Biochemist: The target is a CBS domain-containing protein from Cystobacterineae.

Target sequence: MLTVDELMTRELVTLKEDDDIVRGDDLLAEYDIRHLPVVKDGKLVGLVSHRDLIRALARHERSPGSPPLQVRDIMTRAPETLRPRSSVREAIHKLLDRKFGCVPVVEDGDRLVGILTETDLIRLAGRLLDKDERH

Starting minibinder sequence: MSEEEREKKEYHRGKLRKWTERYIRSNRKSKEELEYLMSYVKENRPEKYEELKDEFEYLLKKYEEEIEETIKRSS

A model of the two together, with the target as the first chain:
Amino acid sequence: MLTVDELMTRELVTLKEDDDIVRGDDLLAEYDIRHLPVVKDGKLVGLVSHRDLIRALARHERSPGSPPLQVRDIMTRAPETLRPRSSVREAIHKLLDRKFGCVPVVEDGDRLVGILTETDLIRLAGRLLDKDERH
Amino acid sequence: MSEEEREKKEYHRGKLRKWTERYIRSNRKSKEELEYLMSYVKENRPEKYEELKDEFEYLLKKYEEEIEETIKRSS
């Protein structure tokens, strides 16, 4: 049975709570991704999506005198997570039940060790189907 | 509204447009990848396609709705 640690992205791009939303967008664009975990002292503390940054920017534009927006002001706190030994079936279930296409992977103490996305699952499905054909 | 305030508002409006357009393109790319996979499975593994059809259609609907909602909000 396939587990999350076999599929997850291990080279992580992350944000700090006090980063601003422009830094967030720069990273999303640079790495062609739609989600960024937020980390403090190695531990997952939140999740920011590209959609969240767009919404935050829209609010800032409408109120130009507002204080600068930081990641901690807009991040999703206590996001649902997977563990490295979680099954791919559990991962699919969590991704299908959510509006956002990403689940962080954590070990003990909420230590961030990976991220799994809908795109990763789509590409995996293609590889597994090709592998079955090699019978 | 001062000149400085107008320029700041236009700058922010420009960023919002750029961020939104990239988000739409990113979701369209994912939708296209899924459509390619669906076509491949349907053509080469029709029995597996029937097993996965509901999940495929759910994901396609999810991408389509997100793209449509984002375009609508961008007015």

Structural biologist: Every structure and binding outcome here is predicted, and none is measured.

Biochemist: In the binder's first helix, Leu16 rests against target Ile54, Leu57 and Ala58, while Leu34 grazes target Ile122. Is the L16Y/L34N mutant a stronger or weaker binder than the start?

Structural biologist: It is predicted to be far weaker, with no reliable binding pose. Tyrosine may crowd a hydrophobic patch, or asparagine may destabilize the helix, but their effects can't be separated.

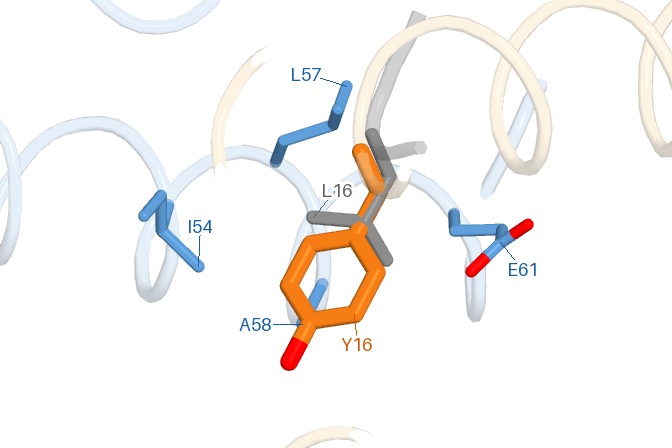
L16Y beside target Ile54, Leu57, Ala58 and Glu61, with the old side chain gray, the new one orange and target residues blue. Each close-up shows one of several predicted models, with close polar atoms joined by dashes; the text follows the consensus of the predictions, so the two can differ.

Biochemist: Binder Lys8 skims target Pro64, and binder Ser26 hydrogen-bonds to target Arg34. Does binding drop with K8T and S26G?

Structural biologist: Yes, predicted binding drops sharply, and no convincing complex forms. Glycine removes a hydroxyl and may loosen the helix, though K8T could contribute.

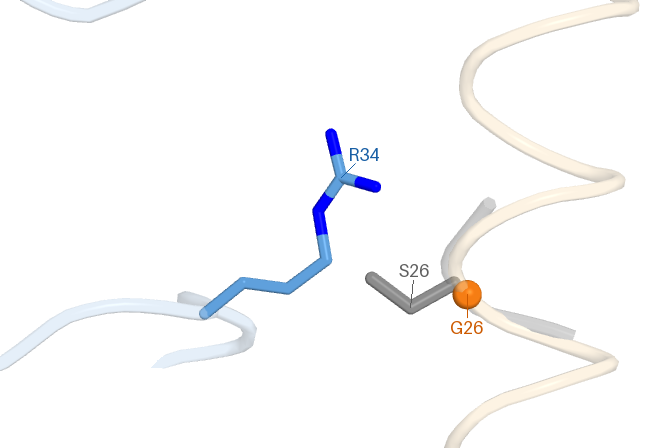
S26G beside target Arg34.

Biochemist: On the binder's second helix, Tyr63 hydrogen-bonds to target Glu118. How does Y63V compare?

Structural biologist: It is expected to underperform the start. Valine keeps no stable contact with the target, probably because it is too short.

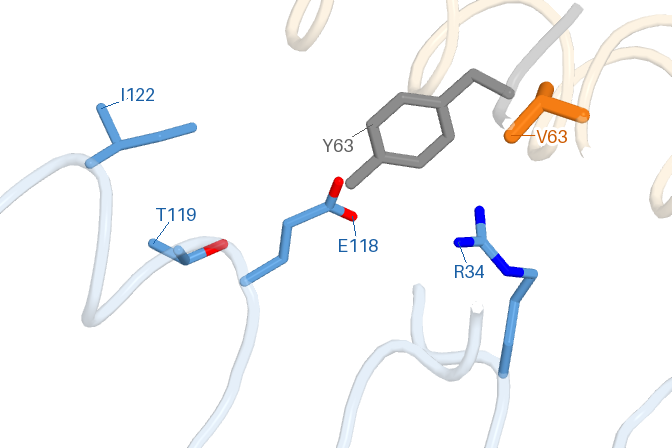
Y63V with target Arg34, Glu118, Thr119 and Ile122.

Biochemist: Does replacing that same tyrosine through Y63E improve binding?

Structural biologist: No, modelled binding is much worse, and the pose is uncertain. A negative charge near target Glu118 is plausibly repelled.

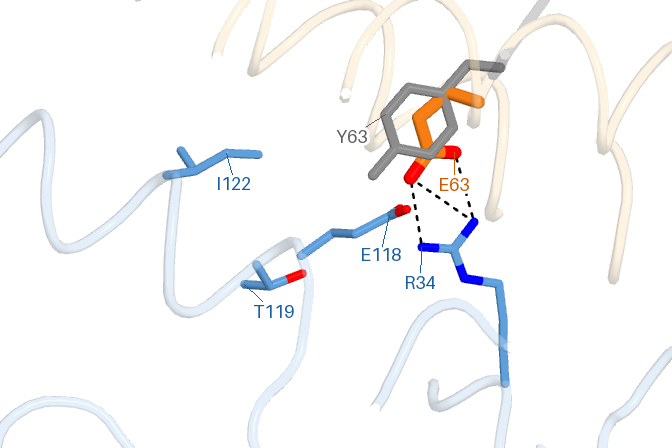
Y63E with target Arg34, Glu118, Thr119 and Ile122.

Biochemist: Nearby, binder Leu59 lies against target Leu96. Is L59I stronger or weaker?

Structural biologist: Far weaker in the prediction, without a dependable pose. Isoleucine branches closer to the backbone and may fit poorly, but the contacts don't explain so large a loss.

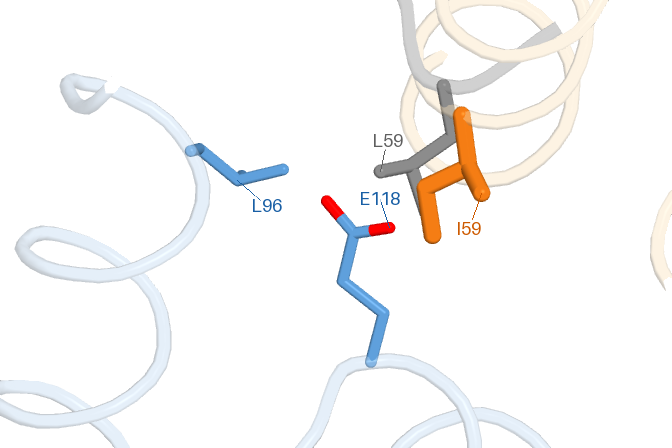
L59I near target Leu96 and Glu118.

Biochemist: Binder Tyr23 contacts target Arg34, His50, Arg51 and Ile54, and binder Glu66 forms a salt bridge with that Arg51. Does binding fall with Y23F and E66L?

Structural biologist: Yes, computed binding falls steeply, leaving the binder's placement unclear. Losing the hydroxyl, the acid or both may leave this polar patch poorly matched.

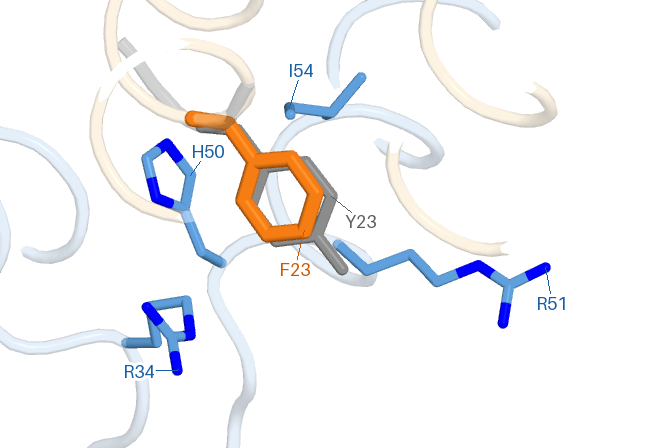
Y23F, overlaid on the earlier design's pose, with target Arg34, His50, Arg51 and Ile54.

Biochemist: Binder Trp19, midway along the first helix, touches target Ile21, Val22, Asp25, Leu53, Ile54 and Leu57, with hydrogen bonds to Asp25 and, through backbone, His50. How do you rate W19S?

Structural biologist: It is predicted to outperform the start by a wide margin and becomes the current lead. Serine gives up the packing but hydrogen-bonds to target Asp25 and His50, while binder Lys15 gains salt bridges to target Asp25 and Asp26. Tryptophan may be too bulky to let the helix settle.

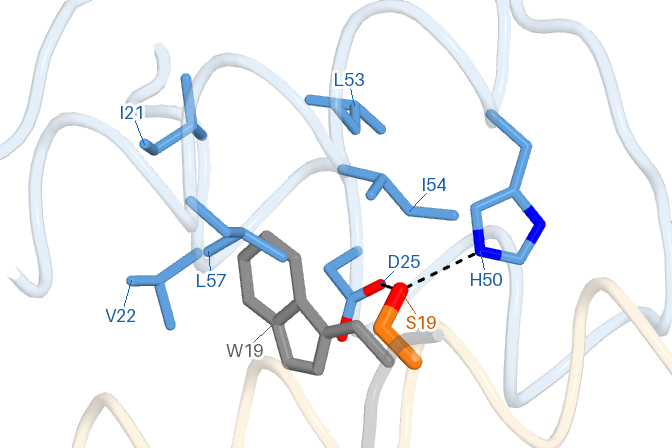
W19S among target Ile21, Val22, Asp25, His50, Leu53, Ile54 and Leu57.

Biochemist: Near the binder's N-terminus, Glu5 just reaches target Pro64. Is binding better with E5W?

Structural biologist: No, it is predicted to be about the same, so the mutation isn't kept. Tryptophan leans on that proline, perhaps too peripherally to matter.

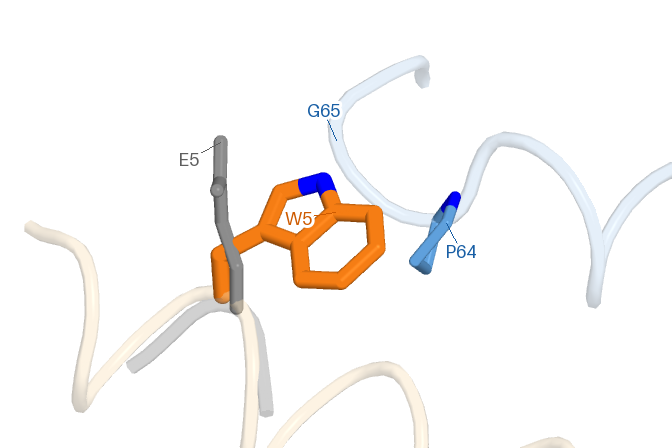
E5W beside target Pro64 and Gly65.

Biochemist: Binder Leu37 sits against target Ala125 and Leu129. Is L37P stronger or weaker?

Structural biologist: Neither; modelled binding is equivalent, and leucine stays. Proline makes only glancing contact, while binder Tyr36 gains hydrogen bonds to target Asp130 and Glu133. These may offset proline's usual cost in a helix.

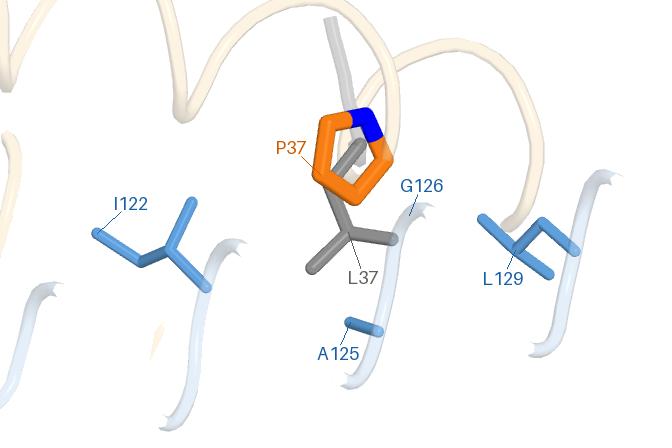
L37P with target Ile122, Ala125, Gly126 and Leu129.

Biochemist: Binder Tyr23 now touches target Arg34, His50 and Ile54, and binder Glu33 pairs with target Arg123. Do Y23R and E33F lower binding?

Structural biologist: Yes, greatly, according to the prediction. The new arginine sits near target Arg51, and phenylalanine trades the salt bridge for contact with target Ile122. Both charge changes may suit this arginine-rich surface badly.

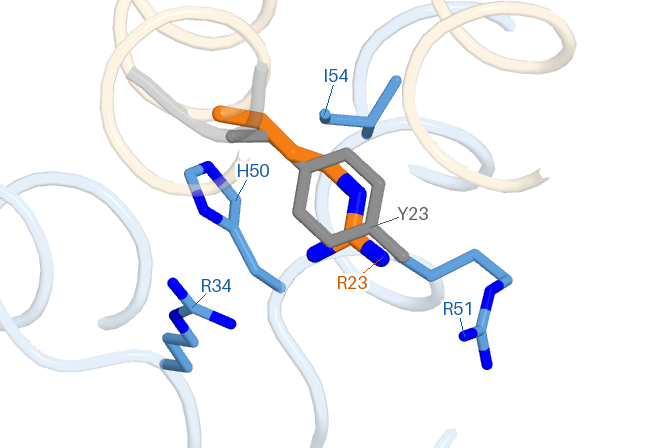
Y23R among target Arg34, His50, Arg51 and Ile54.

Biochemist: Binder Lys15 touches target Val22 and bridges to Asp25 and Asp26. How does K15D compare with the current lead?

Structural biologist: It is expected to underperform. Aspartate hardly reaches target Asp25, and the salt bridges disappear, suggesting that this acidic patch prefers a long, positive partner.

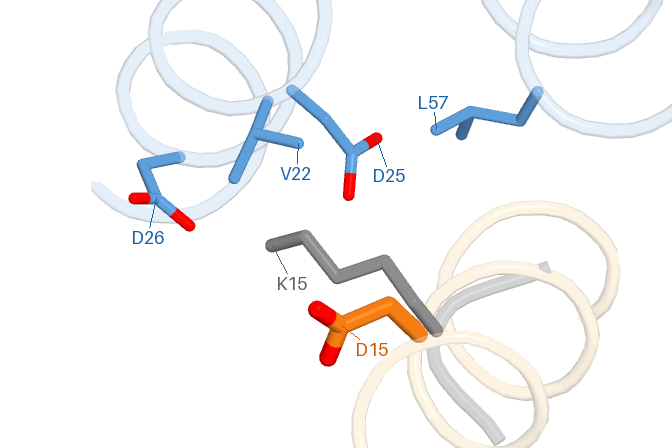
K15D near target Val22, Asp25, Asp26 and Leu57.

Biochemist: Binder His12 contacts target His60 and Glu61, hydrogen-bonding to the former. Does H12Y bind better?

Structural biologist: Yes, predicted binding improves, making this the current lead. Tyrosine loses the hydrogen bond but also reaches target Leu57, and binder Lys15 and Leu16 pick up target Leu57 and Ile54, respectively. Better coverage of this hydrophobic patch probably helps.

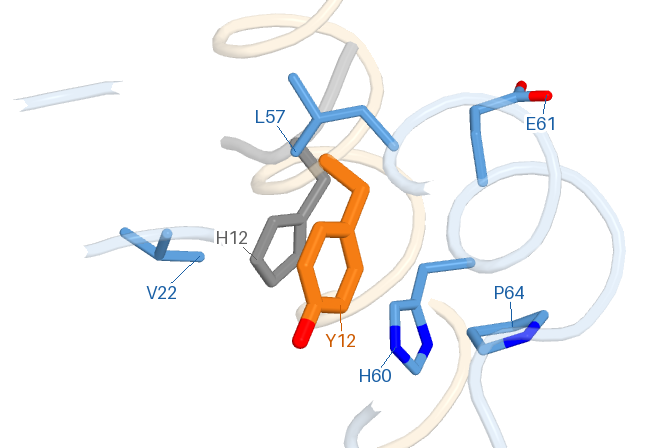
H12Y with target Leu57, His60 and Glu61.

Biochemist: Binder Arg13 forms a salt bridge with target Glu61, and binder Leu37 now meets target Ile122 and Ala125. Is R13A/L37Q stronger or weaker?

Structural biologist: Neither, as modelled, so the current lead stands. Alanine loses the bridge, while glutamine still contacts target Ile122. Both original side chains seem dispensable, though opposing effects could cancel.

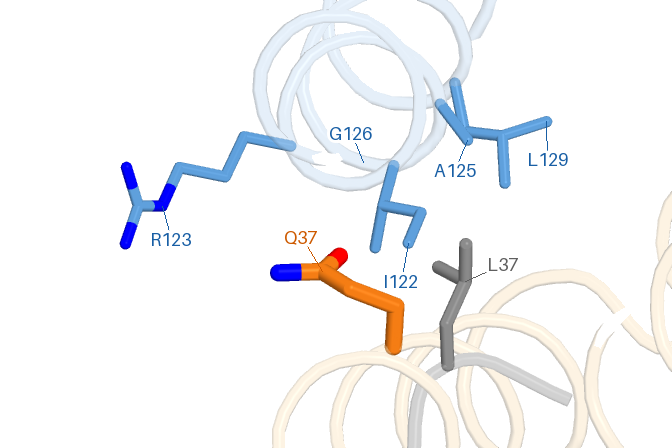
L37Q near target Ile122, Arg123, Ala125 and Leu129.

Biochemist: Binder Lys9 pairs with target Glu61 and touches Pro64, while binder Ser19 hydrogen-bonds to target Asp25 and His50. Does binding decline with K9Y and S19W?

Structural biologist: Yes, the predicted decline is large. Tyrosine keeps the packing without the salt bridge. Tryptophan regains its old contacts, but binder Lys15 loses target Asp26 and Leu57. Given W19S, bulk at position 19 is the likelier cause, although K9Y may add to it.

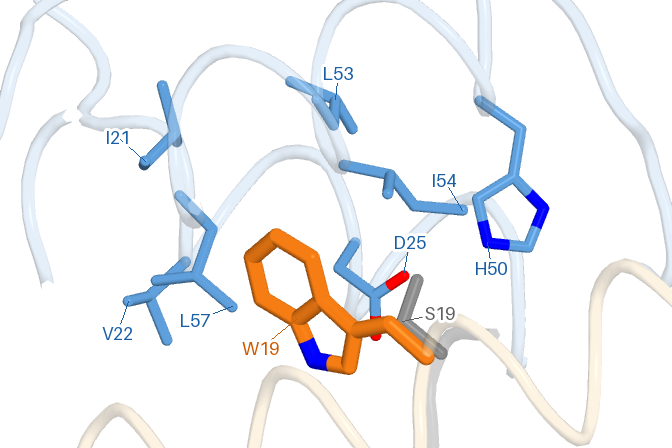
S19W among target Ile21, Val22, Asp25, His50, Leu53, Ile54 and Leu57.

Biochemist: Binder Tyr63 still hydrogen-bonds to target Glu118. How do you rate Y63F?

Structural biologist: It is expected to match the current lead and isn't adopted here. Phenylalanine only brushes target Arg34, Glu118 and Ile122. Set against valine and glutamate, this suggests that the ring matters more than the hydroxyl.

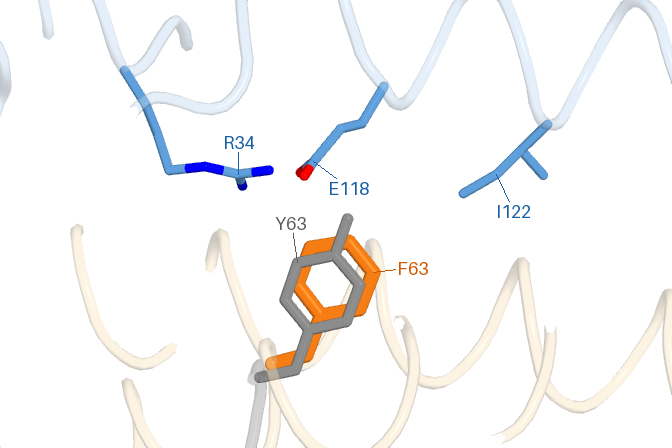
Y63F with target Arg34, Glu118 and Ile122.

Biochemist: Binder Ser30 hydrogen-bonds to target Arg34. Does S30E improve binding?

Structural biologist: No, computed binding is about the same, and serine stays. Glutamate bonds to target Thr119 instead, while contacts around target Arg34 rearrange, apparently an even exchange.

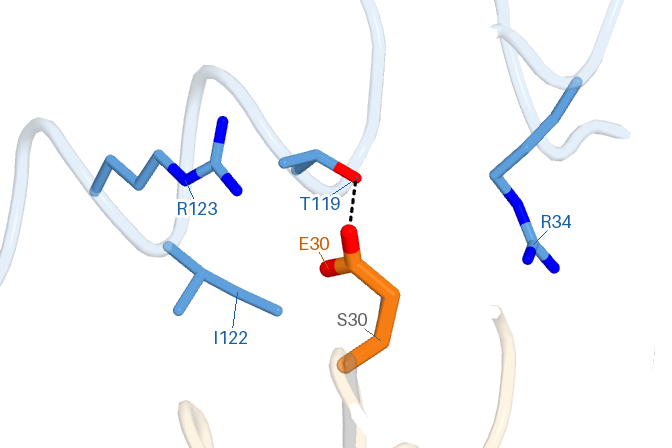
S30E near target Arg34, Thr119, Ile122 and Arg123.

Biochemist: Binder Asn27 rests on target Arg34, and binder Tyr63 bonds to target Glu118. Is N27L with Y63F stronger or weaker?

Structural biologist: Stronger in the prediction, so both join the current lead. Leucine keeps the Arg34 contact, phenylalanine settles against target Ile122, and binder Lys62 gains a hydrogen bond to the backbone of target Leu95. Since Y63F alone is neutral, N27L appears to matter, by itself or through the pairing. Leucine may better suit both the helix and arginine's nonpolar stem.

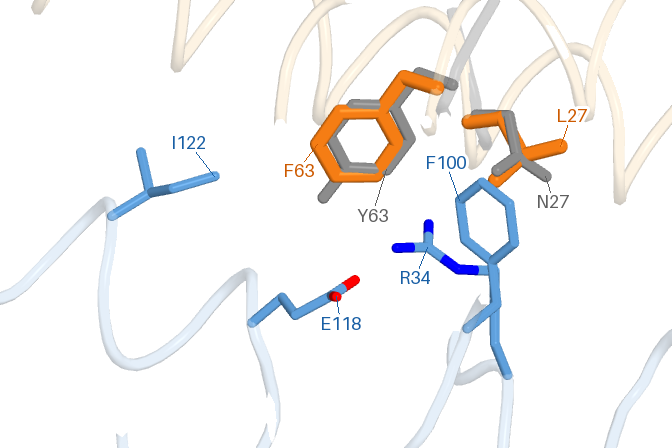
Y63F and N27L with target Arg34, Phe100, Glu118 and Ile122.

Biochemist: Binder Lys8 now lies against target Pro64. Does binding go down with K8Y?

Structural biologist: No, predicted binding stays level, and lysine remains. Tyrosine spreads over target Pro64, Gly65 and Ser66, hydrogen-bonding to His60 and the Ser66 backbone. As with E5W, extra contact at this loop seems to add little.

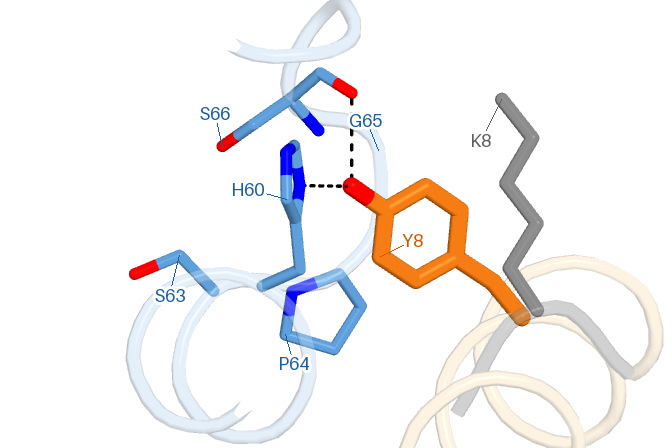
K8Y beside target His60, Pro64, Gly65 and Ser66.

Biochemist: Which design is best overall?

Structural biologist: The one carrying H12Y, W19S, N27L and Y63F. It has a confidently modelled interface and is predicted to bind far better than the start.

Final sequence: MSEEEREKKEYYRGKLRKSTERYIRSLRKSKEELEYLMSYVKENRPEKYEELKDEFEYLLKKFEEEIEETIKRSS

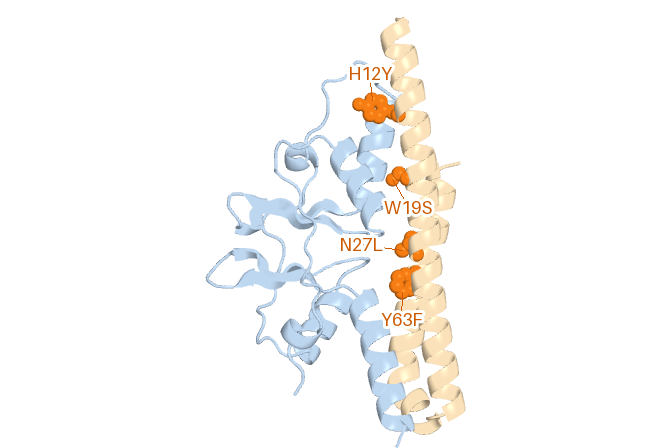
The final complex, with the target pale blue, the binder pale orange and side chains that differ from the start as orange spheres.

Biochemist: What does this target want from a binder?

Structural biologist: On the binder's first helix, the predictions favor a small polar residue at 19, facing target Asp25 and His50, tyrosine at 12, reaching target Leu57, and a positive charge at 15, near target Asp26. Leucine at 27, against target Arg34, is favored alongside phenylalanine at 63. The second helix does best with leucine at 59 and an aromatic ring at 63, near target Glu118 and Ile122.

Binder Leu16, Tyr23, Ser26, Glu33, Leu34 and Glu66 look worth preserving, though that evidence comes from double mutants. The predictions argue against tryptophan at 19, acids at 15 or 63, isoleucine at 59, valine at 63 and, more tentatively, added positive charge beside target Arg51. Larger side chains at 5 or 8 add contacts without improving predicted binding.